**Computed changes to a nanobody against a PfkB family carbohydrate kinase**

The target is a PfkB family carbohydrate kinase from Microbacterium; the sequence shown may be one domain of it.

Target sequence: MIVTVTPNPALDLTWHVASLTVGHTHRADAGQARAGGKGLNVARVAHAQGADVLAVTTTGGATGEEFAAELASSRVPHVLVPVEASTRRSVALVDEALGDTTVVNERGVAPSDAEWQTLRDAVARALAAGAPGAPAPGAPAAGDERGADTPDVGRIPRERPTSGVSAPGAYRPGIRHPAPDPALSLI

Starting nanobody, the binder, numbered sequentially rather than by an antibody scheme: QVQLQESGGGLVMTGGSLRLSCAVSGRTSSVSTAAWFRQAPGKEREFVSGMLVKWGLTYSADSVKDRFTISRDKTKNTVYLQMNSLKPEDTAVYYCAASEDPGSFYGGGRGSKWYWGQGTQVTVSS

Backbone model:
């Protein structure tokens, strides 16, 4: 089992515009929303290749609800650790005339120490489950991250948002009362 | 369709133990996650304990993680919640839930589609 850790995920929002002109109002077709983040993107690729993968990441606020819904629809196995801060957004405007993309990444908020501990515990529990192919004890945390995605700060190479962003499936007819699931931390 | 039926609720003294059972029927092979939730009167439903079926990987809410254990008997298509060291604040209706989505239950299962049981009452007396 490959475990990826994405402590600063994003809701990746993409719109296509005919031509992007600074300071003007643009009209575009419905945009796309996708659960994003470096460790999570690795998990998506690994899952698509048939690898046994578990994505451990965070969710918070209303944007976190949309993030969780899209991640569930992706069929990627995952664990969501609730955090106080709202899941950050990444906005991509694809300029069809230039064939170029302008991106605005929200910096986000790093997990608190307690939220970090919950992330570590989730990873440790996944590794300790003893699935065939789990990393040996004392190995670095599985995944391509040294502990966490850093917040997007202005020096990071231009990140292209995924083009497959779906609208959230927030309403689900047929769910019986009581109310929809409370947001709770696993661990 | 997946159907769930809880059993094993009742009255128990503080410090006591209880085991809840959940019979899962219908398209059971499509279930990727199983979980227990609870709702006390006047409160929102909250996650208790859950399992990623593929790996048998379990997670529990912090308030119960040292006292409650989720388990499964594949041959009987039954999910259990073993509850130990019960406290008055554990008093609630307990719901069994299952999802075909291979997701987490810690985000309250947000975005996942859940099938729900009807609930079983657990009452912990002082």
């Amino acid at each position: 089992m490959i475990v990826t850790v994405t402590p600063n995920p994003a809701l990746d929002l993409t719109w296509h515009v005919a031509s992007l002109t600074v300071g003007h109002t643009h009209r575009a077709d419905a945009g796309q929303a996708r659960a994003g983040g470096k460790g999570l993107n690795v998990a998506r690729v690994a899952h698509a290749q048939g690898a046994d993968v578990l994505a451990v990441t965070t969710t918070g606020g209303a944007t976190g609800e949309e993030f969780a819904a899209e991640l569930a629809s992706s069929r990627v196995p995952h664990v969501l650790v609730p955090v106080e801060a709202s899941t950050r957004r990444s906005v991509a405007l694809v300029d069809e005339a230039l064939g170029d993309t302008t991106v605005v990444n929200e910096r986000g908020v790093a997990p608190s120490d307690a939220e970090w501990q919950t992330l570590r515990d989730a990873v440790a529990r996944a590794l300790a489950a003893g699935a065939p192919g789990a990393p040996a004890p004392g190995a670095p945390a599985a995944g391509d991250e040294r502990g966490a995605d850093t917040p997007d700060v202005g020096r990071i190479p231009r990140e292209r948002p995924t083009s497959g962003v779906s609208a959230p499936g927030a309403y689900r007819p047929g769910i019986r009362h009581p109310a929809p699931d409370p947001a709770l931390s696993l661990i | 369709q997946v159907q769930l039926q809880e059993s094993g609720g009742g009255l128990v003294m503080t410090g006591g133990s209880l085991r809840l059972s959940c019979a899962v029927s219908g398209r059971t092979s499509s279930v990727s996650t199983a979980a227990w939730f609870r709702q006390a009167p006047g409160k929102e439903r909250e996650f208790v304990s859950g399992m990623l079926v593929k790996w048998g990987l379990t997670y529990s809410a912090d308030s119960v993680k040292d006292r409650f254990t989720i388990s499964r008997d594949k041959t009987k298509n039954t999910v259990y919640l073993q509850m130990n060291s019960l406290k008055p604040e554990d008093t609630a209706v307990y719901y069994c839930a299952a999802s075909e989505d291979p997701g987490s239950f810690y985000g309250g299962g947000r975005g996942s589609k859940w099938y729900w049981g009807q609930g079983t009452q657990v009452t912990v007396s002082s």

Both the structures and the verdicts on binding described here are computed, the verdicts from scoring predicted interfaces; nothing was measured.

1. The first design makes one change to the starting nanobody, p.Ser112Arg, late in the third binding loop (CDR3). It is predicted to weaken binding greatly, so the starting sequence remains the parent sequence. In the parent, the small Ser112 only grazes Ala72 of the target. With arginine there, the modelling settles on no reliable placement, so no new contacts can be read. A plausible reason is that a long, charged side chain is poorly suited to a spot beside a small, nonpolar alanine.

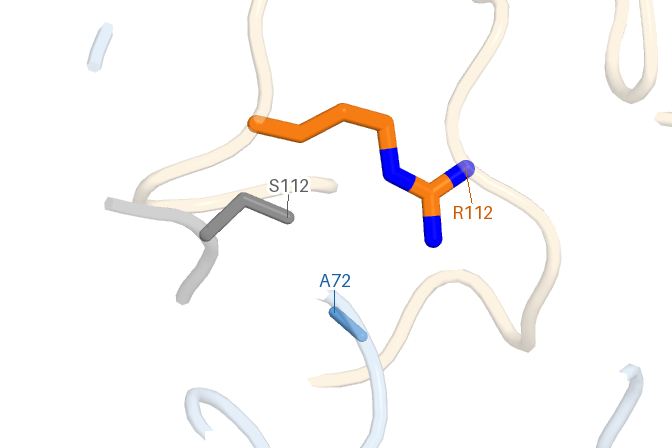
Close-up of p.Ser112Arg with target residue Ala72; the old side chain is gray, the new one orange and the target blue. These views use one predicted model apiece and draw its polar contacts as dashes; some don't hold up in repeat predictions, and the text doesn't count them.

2. The second design combines three CDR3 changes, p.Tyr106Trp, p.Gly109Lys and p.Arg110His. It comes out far behind in the prediction, and none of the three is kept. In the parent sequence, Tyr106 packs against the target's Leu80, Leu184 and Ile187, and its side chain hydrogen-bonds to the backbone of Ile187. Arg110 forms a salt bridge with the target's Glu65, while Gly109 has no lasting contact. The variant's pose is too uncertain to show what replaces these. Histidine, shorter and often uncharged, probably serves Glu65 less well than arginine, but the three effects cannot be separated.

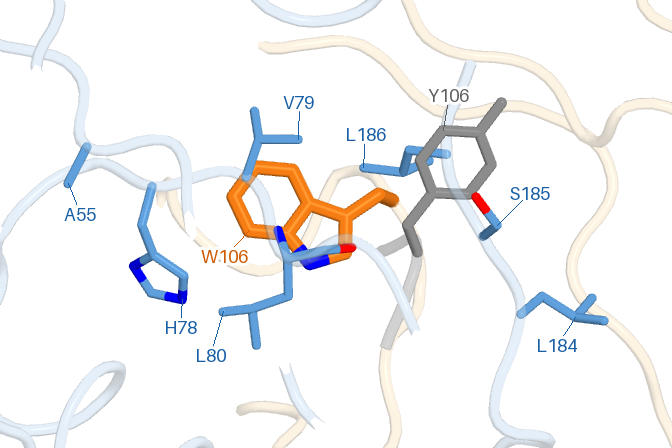
Close-up of p.Tyr106Trp, laid onto the earlier design's pose, with target residues including His78, Val79, Leu80 and Leu184.

3. Next come p.Trp55Arg in the second binding loop (CDR2) and p.Tyr106Met and p.Gly109Lys in CDR3. The modelled interface deteriorates severely, and the parent sequence is unchanged. Trp55 of the binder normally packs on the target's Met1, Asp52, Val53, Leu54 and Pro77, and also hydrogen-bonds to Asp52. Once more the model offers no dependable pose to compare. Replacing a broad aromatic ring with arginine likely sacrifices nonpolar contact, though the share of each change in the loss stays unknown.

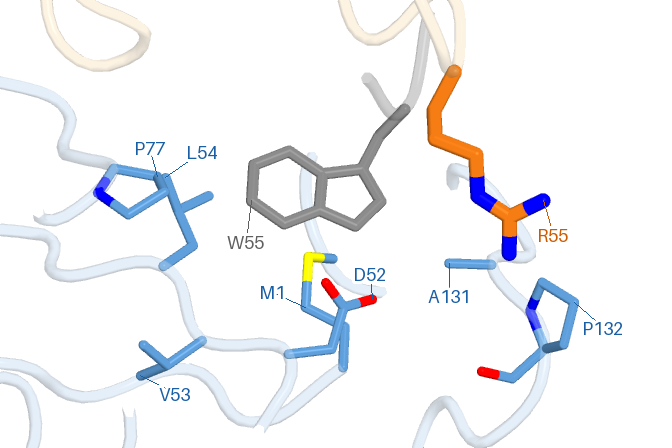
Close-up of p.Trp55Arg, laid onto the earlier design's pose, with target residues including Met1, Asp52, Val53, Leu54 and Pro77.

4. The fourth design changes a single CDR3 residue, p.Ser104Leu. It is predicted to strengthen binding, and Leu104 is carried forward in the parent sequence. Ser104 shares a backbone hydrogen bond with the target's His78 and packs on Leu80; Leu104 has backbone hydrogen bonds with both. The pose shifts, so neighbors change too: Phe105 now packs on Leu80, and Tyr106 gains a backbone hydrogen bond with Leu80 and packing on Thr118. In exchange, Tyr59 gives up its contacts with Val79 and Ala122. The larger, nonpolar leucine may simply suit this greasy stretch of the target better than serine.

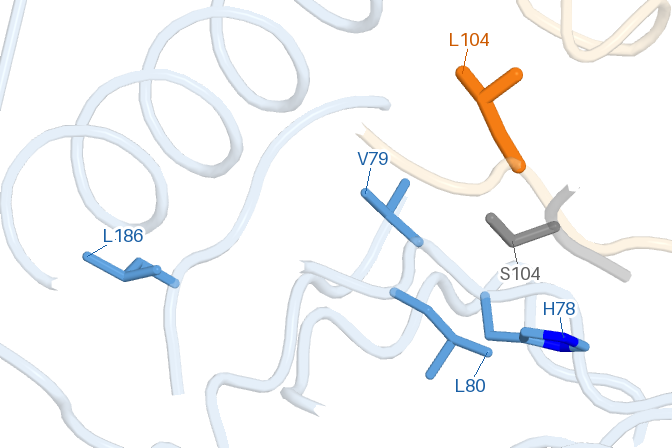
Close-up of p.Ser104Leu with target residues His78, Val79, Leu80 and Leu186.

5. Three neighboring CDR3 positions change together here: p.Asp101Ser, p.Pro102Asp and p.Leu104Ile. The design ranks lower than the parent sequence, which stands. Ser101 still packs on the target's Ala72 but loses the salt bridge that Asp101 makes with Arg75. Asp102 keeps only the packing on Pro77, without Pro102's contact with Arg75 or its backbone hydrogen bond with His78. Ile104 merely brushes His78 and Leu80, where Leu104 had backbone hydrogen bonds with both. The loss of polar links across the loop probably matters, but no single change can be blamed.

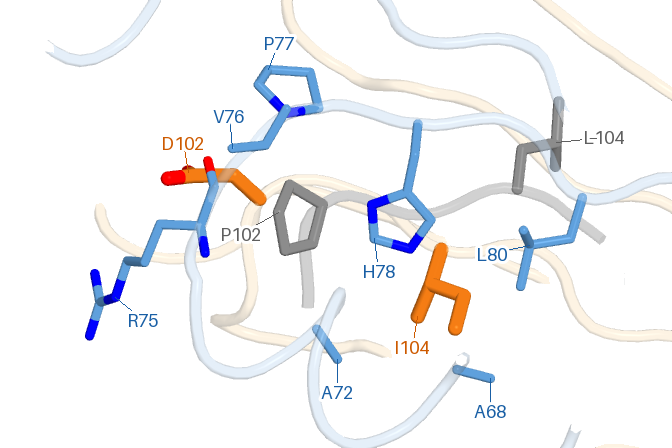
Close-up of p.Pro102Asp and p.Leu104Ile with target residues including Arg75, Pro77, His78 and Leu80.

6. The sixth design brings p.Trp55Arg and p.Leu57Met in CDR2 together with p.Leu104Trp in CDR3. It is expected to hurt binding, and the parent sequence is retained. Arg55 gains a salt bridge with the target's Asp52 and still packs on Met1 and Leu54, but Trp55's packing on Val53 and Pro77 is gone. Met57 keeps Arg125 and Ala126, exchanging Ala129 for Val79 and Ala122. Trp104 preserves both backbone hydrogen bonds. The binder also sits differently overall. One reading is that the new charge pairing does not repay the lost aromatic surface, but the changes remain entangled.

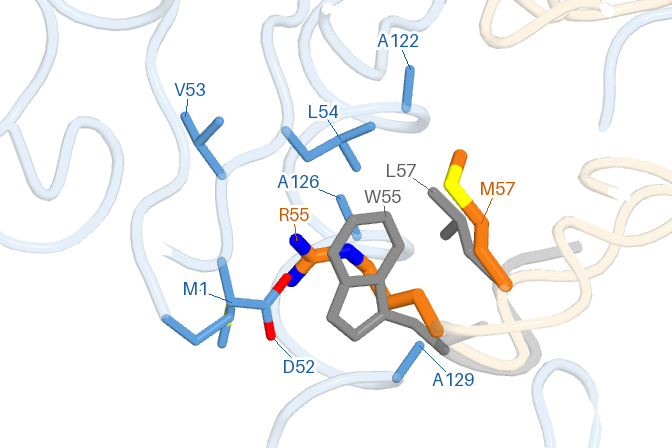
Close-up of p.Trp55Arg and p.Leu57Met with target residues including Met1, Asp52, Leu54, Ala122 and Ala126.

7. A lone change follows, p.Asp101Leu in CDR3. The prediction puts it level with the parent sequence, and it is not adopted. Leu101 still packs on the target's Ala72 but cannot form Asp101's salt bridge with Arg75. Meanwhile the pose shifts, and Tyr59 packs on Val79 and Ala122 and hydrogen-bonds to the backbone of Ala122 through its side chain. These gains may offset the missing charge pair.

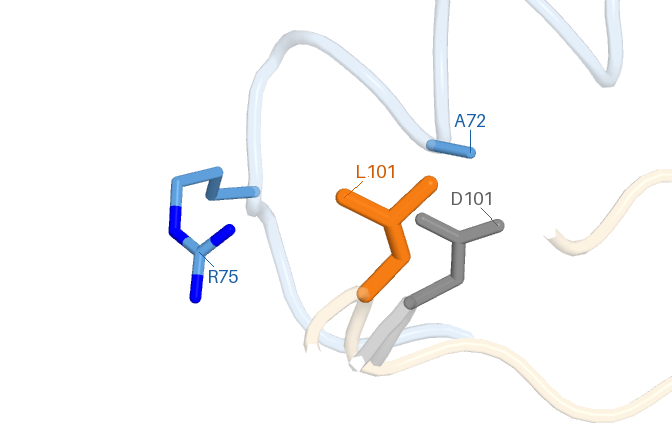
Close-up of p.Asp101Leu with target residues Ala72 and Arg75.

8. The eighth design replaces the smallest residue of the CDR3 tip region, p.Gly103Arg. It ranks much lower, and Gly103 stays. Gly103 has only slight contact with the target's His78. Arg103 does far more on paper, packing on Ala68, Ala72, His78 and Leu80 and hydrogen-bonding to the backbone of Ala68. The contact count therefore does not explain the loss. The binder does adopt a different pose, and the bulk of arginine may be what forces it.

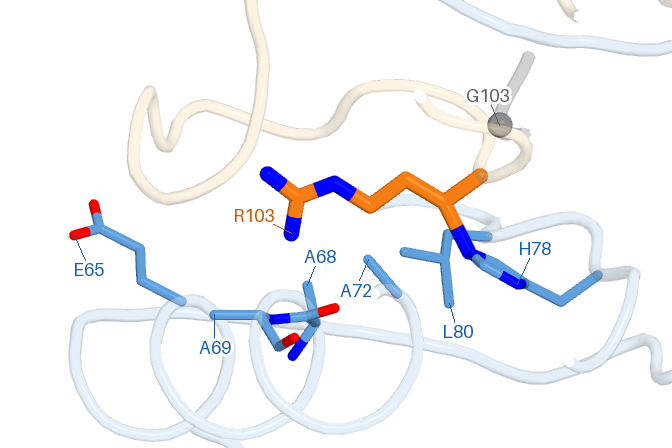
Close-up of p.Gly103Arg, with the old binder laid onto the new pose, and target residues including Glu65, Ala68, Ala72 and His78.

9. In CDR2, p.Lys54Glu reverses a charge. Predicted binding falls sharply, and Lys54 is retained. Lys54 forms a salt bridge with the target's Asp52; Glu54 has no lasting contact, and the binder takes up another pose. The likely reason is straightforward: glutamate carries the same negative charge as Asp52, so attraction gives way to repulsion.

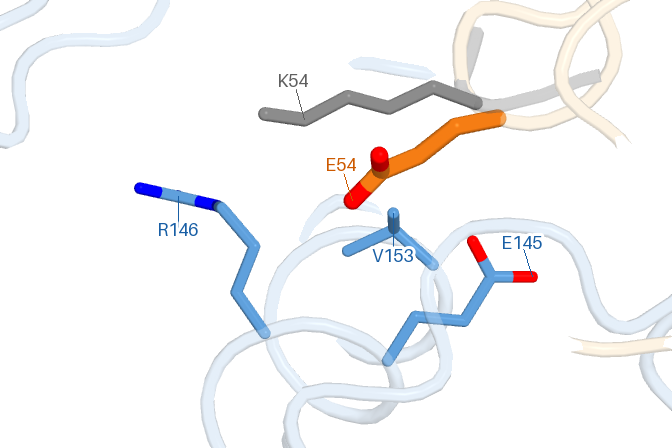
Close-up of p.Lys54Glu, with the old binder laid onto the new pose, and target residues Glu145, Arg146 and Val153.

10. This design joins p.Tyr59Met in CDR2 with p.Asp101Leu and p.Phe105Thr in CDR3. It comes out ahead in the prediction, and all three changes enter the parent sequence alongside Leu104. Tyr59 had no lasting contact in the previous parent, whereas Met59 packs on the target's Val79. Leu101 packs on both Ala72 and Arg75, replacing the salt bridge with Arg75. Thr105 packs on Leu80 and Pro82, where Phe105 touched Thr59 and Leu80. Since p.Asp101Leu alone made no real difference, the gain probably needs one or both of the other changes; flexible, nonpolar methionine is a reasonable match for valine.

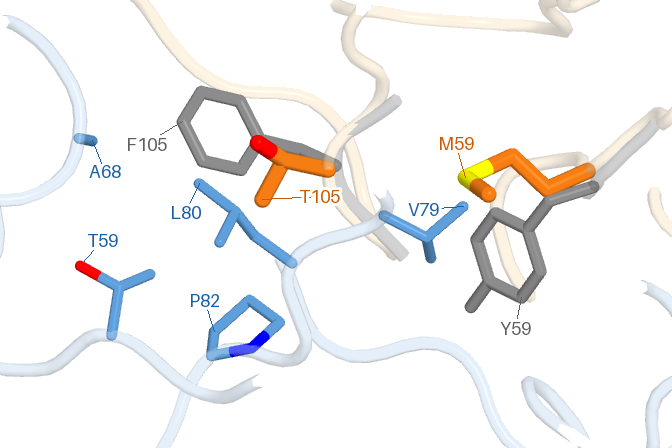
Close-up of p.Phe105Thr and p.Tyr59Met with target residues Thr59, Ala68, Val79, Leu80 and Pro82.

11. Position 103 is changed again, this time to an acid, p.Gly103Asp. The modelled interface is much poorer, and glycine is kept. Asp103 packs on the target's Ala72 and His78 and hydrogen-bonds to His78, more than Gly103 manages. Elsewhere in the shifted pose, Met59 reaches Arg125, the binder's Lys65 pairs with Asp121 and Leu104 packs on Val79, while Thr105 loses Pro82. Most of this looks favorable, so the contacts do not account for the drop. Perhaps the loop tolerates no side chain here.

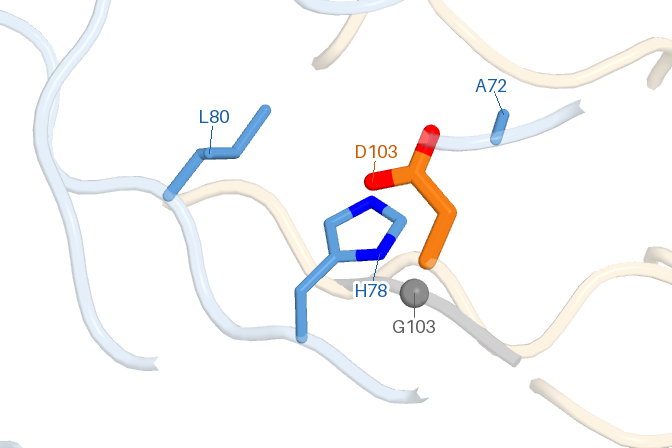
Close-up of p.Gly103Asp with target residues Ala72, His78 and Leu80.

12. Two CDR2 changes, p.Trp55Tyr and p.Met59Tyr, are paired with p.Lys113Asp in CDR3. The design is predicted to bind less well than the parent sequence, which carries on unchanged. Tyr55 still packs on the target's Met1, Val53 and Pro77, and its side chain hydrogen-bonds to the backbone of Val53, but contact with Asp52 and Leu54 disappears. Tyr59 packs on Ala122 and Arg125 as well as Val79, and hydrogen-bonds to the backbone of Ala122. Residue 113 touches nothing in either form. The smaller ring at position 55 may cost more than Tyr59 returns, though this design cannot prove it.

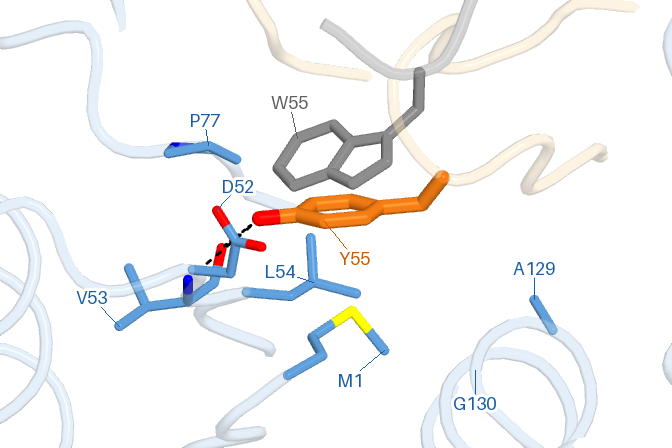
Close-up of p.Trp55Tyr with target residues including Met1, Asp52, Val53, Leu54 and Pro77.

13. The thirteenth design trims and fills at once: p.Leu52Gly in CDR2, with p.Gly103Leu and p.Thr105Ala in CDR3. It falls far behind in the prediction, and nothing is carried over. Leu52 lightly touches the target's Leu54, His78 and Val79, and Thr105 packs on Leu80 and Pro82. The variant has no trustworthy pose, so the fate of these contacts is unknown. Two side chains lose size while position 103 gains it, and any of these could contribute.

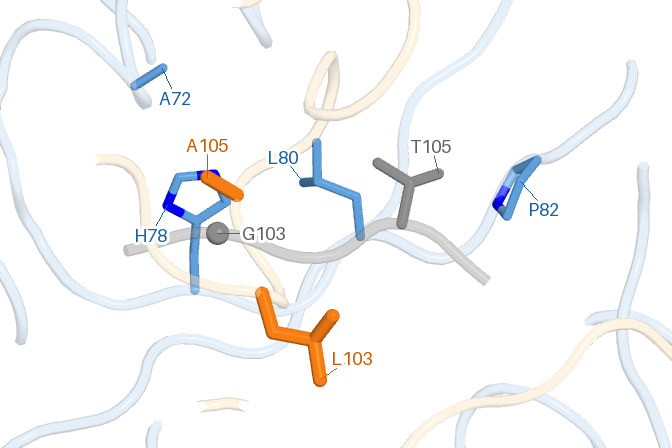
Close-up of p.Thr105Ala and p.Gly103Leu, laid onto the earlier design's pose, with target residues Ala72, His78, Leu80 and Pro82.

14. Here p.Trp55Ile and p.Leu57Gln in CDR2 accompany p.Thr105Arg in CDR3. The combination is expected to hurt binding badly, leaving the parent sequence as it was. It disturbs three packing positions: Trp55 over Met1 to Pro77, Leu57 against the target's Arg125, Ala126 and Ala129, and Thr105 on Leu80 and Pro82. The model cannot place the variant with confidence. Putting polar glutamine and charged arginine against largely nonpolar surfaces is a likely handicap, but the causes cannot be divided.

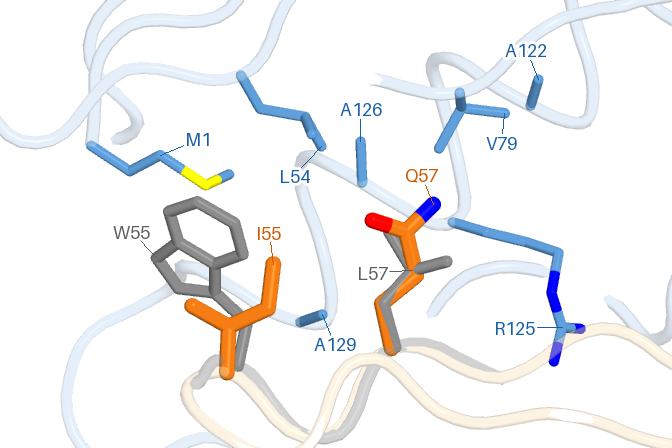
Close-up of p.Trp55Ile and p.Leu57Gln, laid onto the earlier design's pose, with target residues including Met1, Leu54, Arg125 and Ala126.

15. The last design tests p.Lys113Asp by itself. It ranks about equal to the parent sequence and is not adopted. Neither Lys113 nor Asp113 has a lasting contact with the target, which fits the flat result even though the pose shifts. It also suggests that the loss seen when this change accompanied p.Trp55Tyr and p.Met59Tyr came mainly from those two.

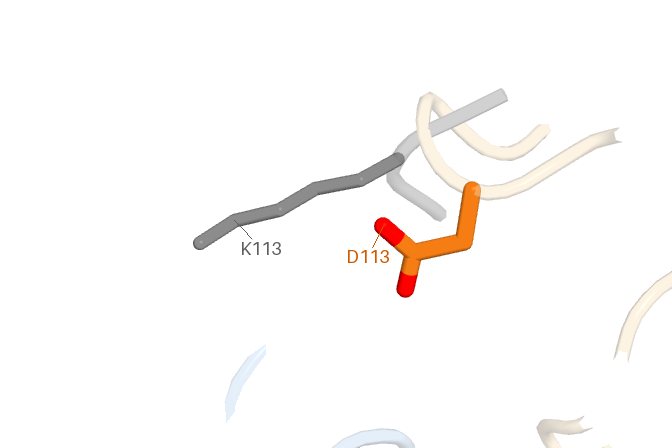
Close-up of p.Lys113Asp; no target residue is close enough to be drawn.

The overall best is therefore the tenth design, which differs from the start by p.Tyr59Met, p.Asp101Leu, p.Ser104Leu and p.Phe105Thr. Its predicted binding is far stronger than that of the starting nanobody.

Final nanobody: QVQLQESGGGLVMTGGSLRLSCAVSGRTSSVSTAAWFRQAPGKEREFVSGMLVKWGLTMSADSVKDRFTISRDKTKNTVYLQMNSLKPEDTAVYYCAASELPGLTYGGGRGSKWYWGQGTQVTVSS

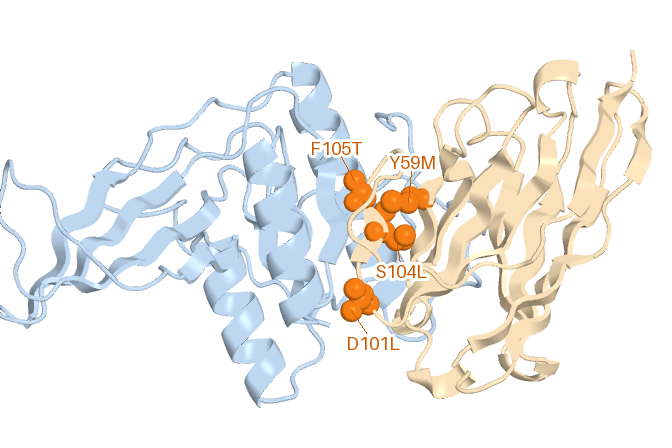
The whole final complex, target pale blue and binder pale orange, with the side chains that differ from the start as orange spheres.

For this target, the predictions favor a binder that keeps a positive charge at position 54 to meet Asp52; the reversal to glutamate failed alone. They also favor tryptophan at 55, spread over Met1, Val53, Leu54 and Pro77. Arginine, tyrosine and isoleucine all fell behind there, though always in company. Leucine at 57 suits the helix around Ala126, with the same caveat for methionine and glutamine. Methionine at 59 belongs to the best design, but its own share is unproven.

In CDR3, leucine at 104 is the clearest gain, having beaten serine on its own, and the backbone hydrogen bonds with His78 and Leu80 are worth preserving. Position 103 should remain glycine: arginine and aspartate each failed alone, even with added contacts. Position 112 should stay small, since arginine failed there alone. Position 101 accepts aspartate or leucine, so the salt bridge with Arg75 is dispensable. Threonine at 105, tyrosine at 106 and arginine at 110, facing Glu65, are sensible to keep, although their replacements were tested only in combinations. Position 113 makes no contact and appears free to vary. Above all, avoid a negative charge facing Asp52 and bulk at 103 or 112, and do not judge a change by its number of new contacts alone.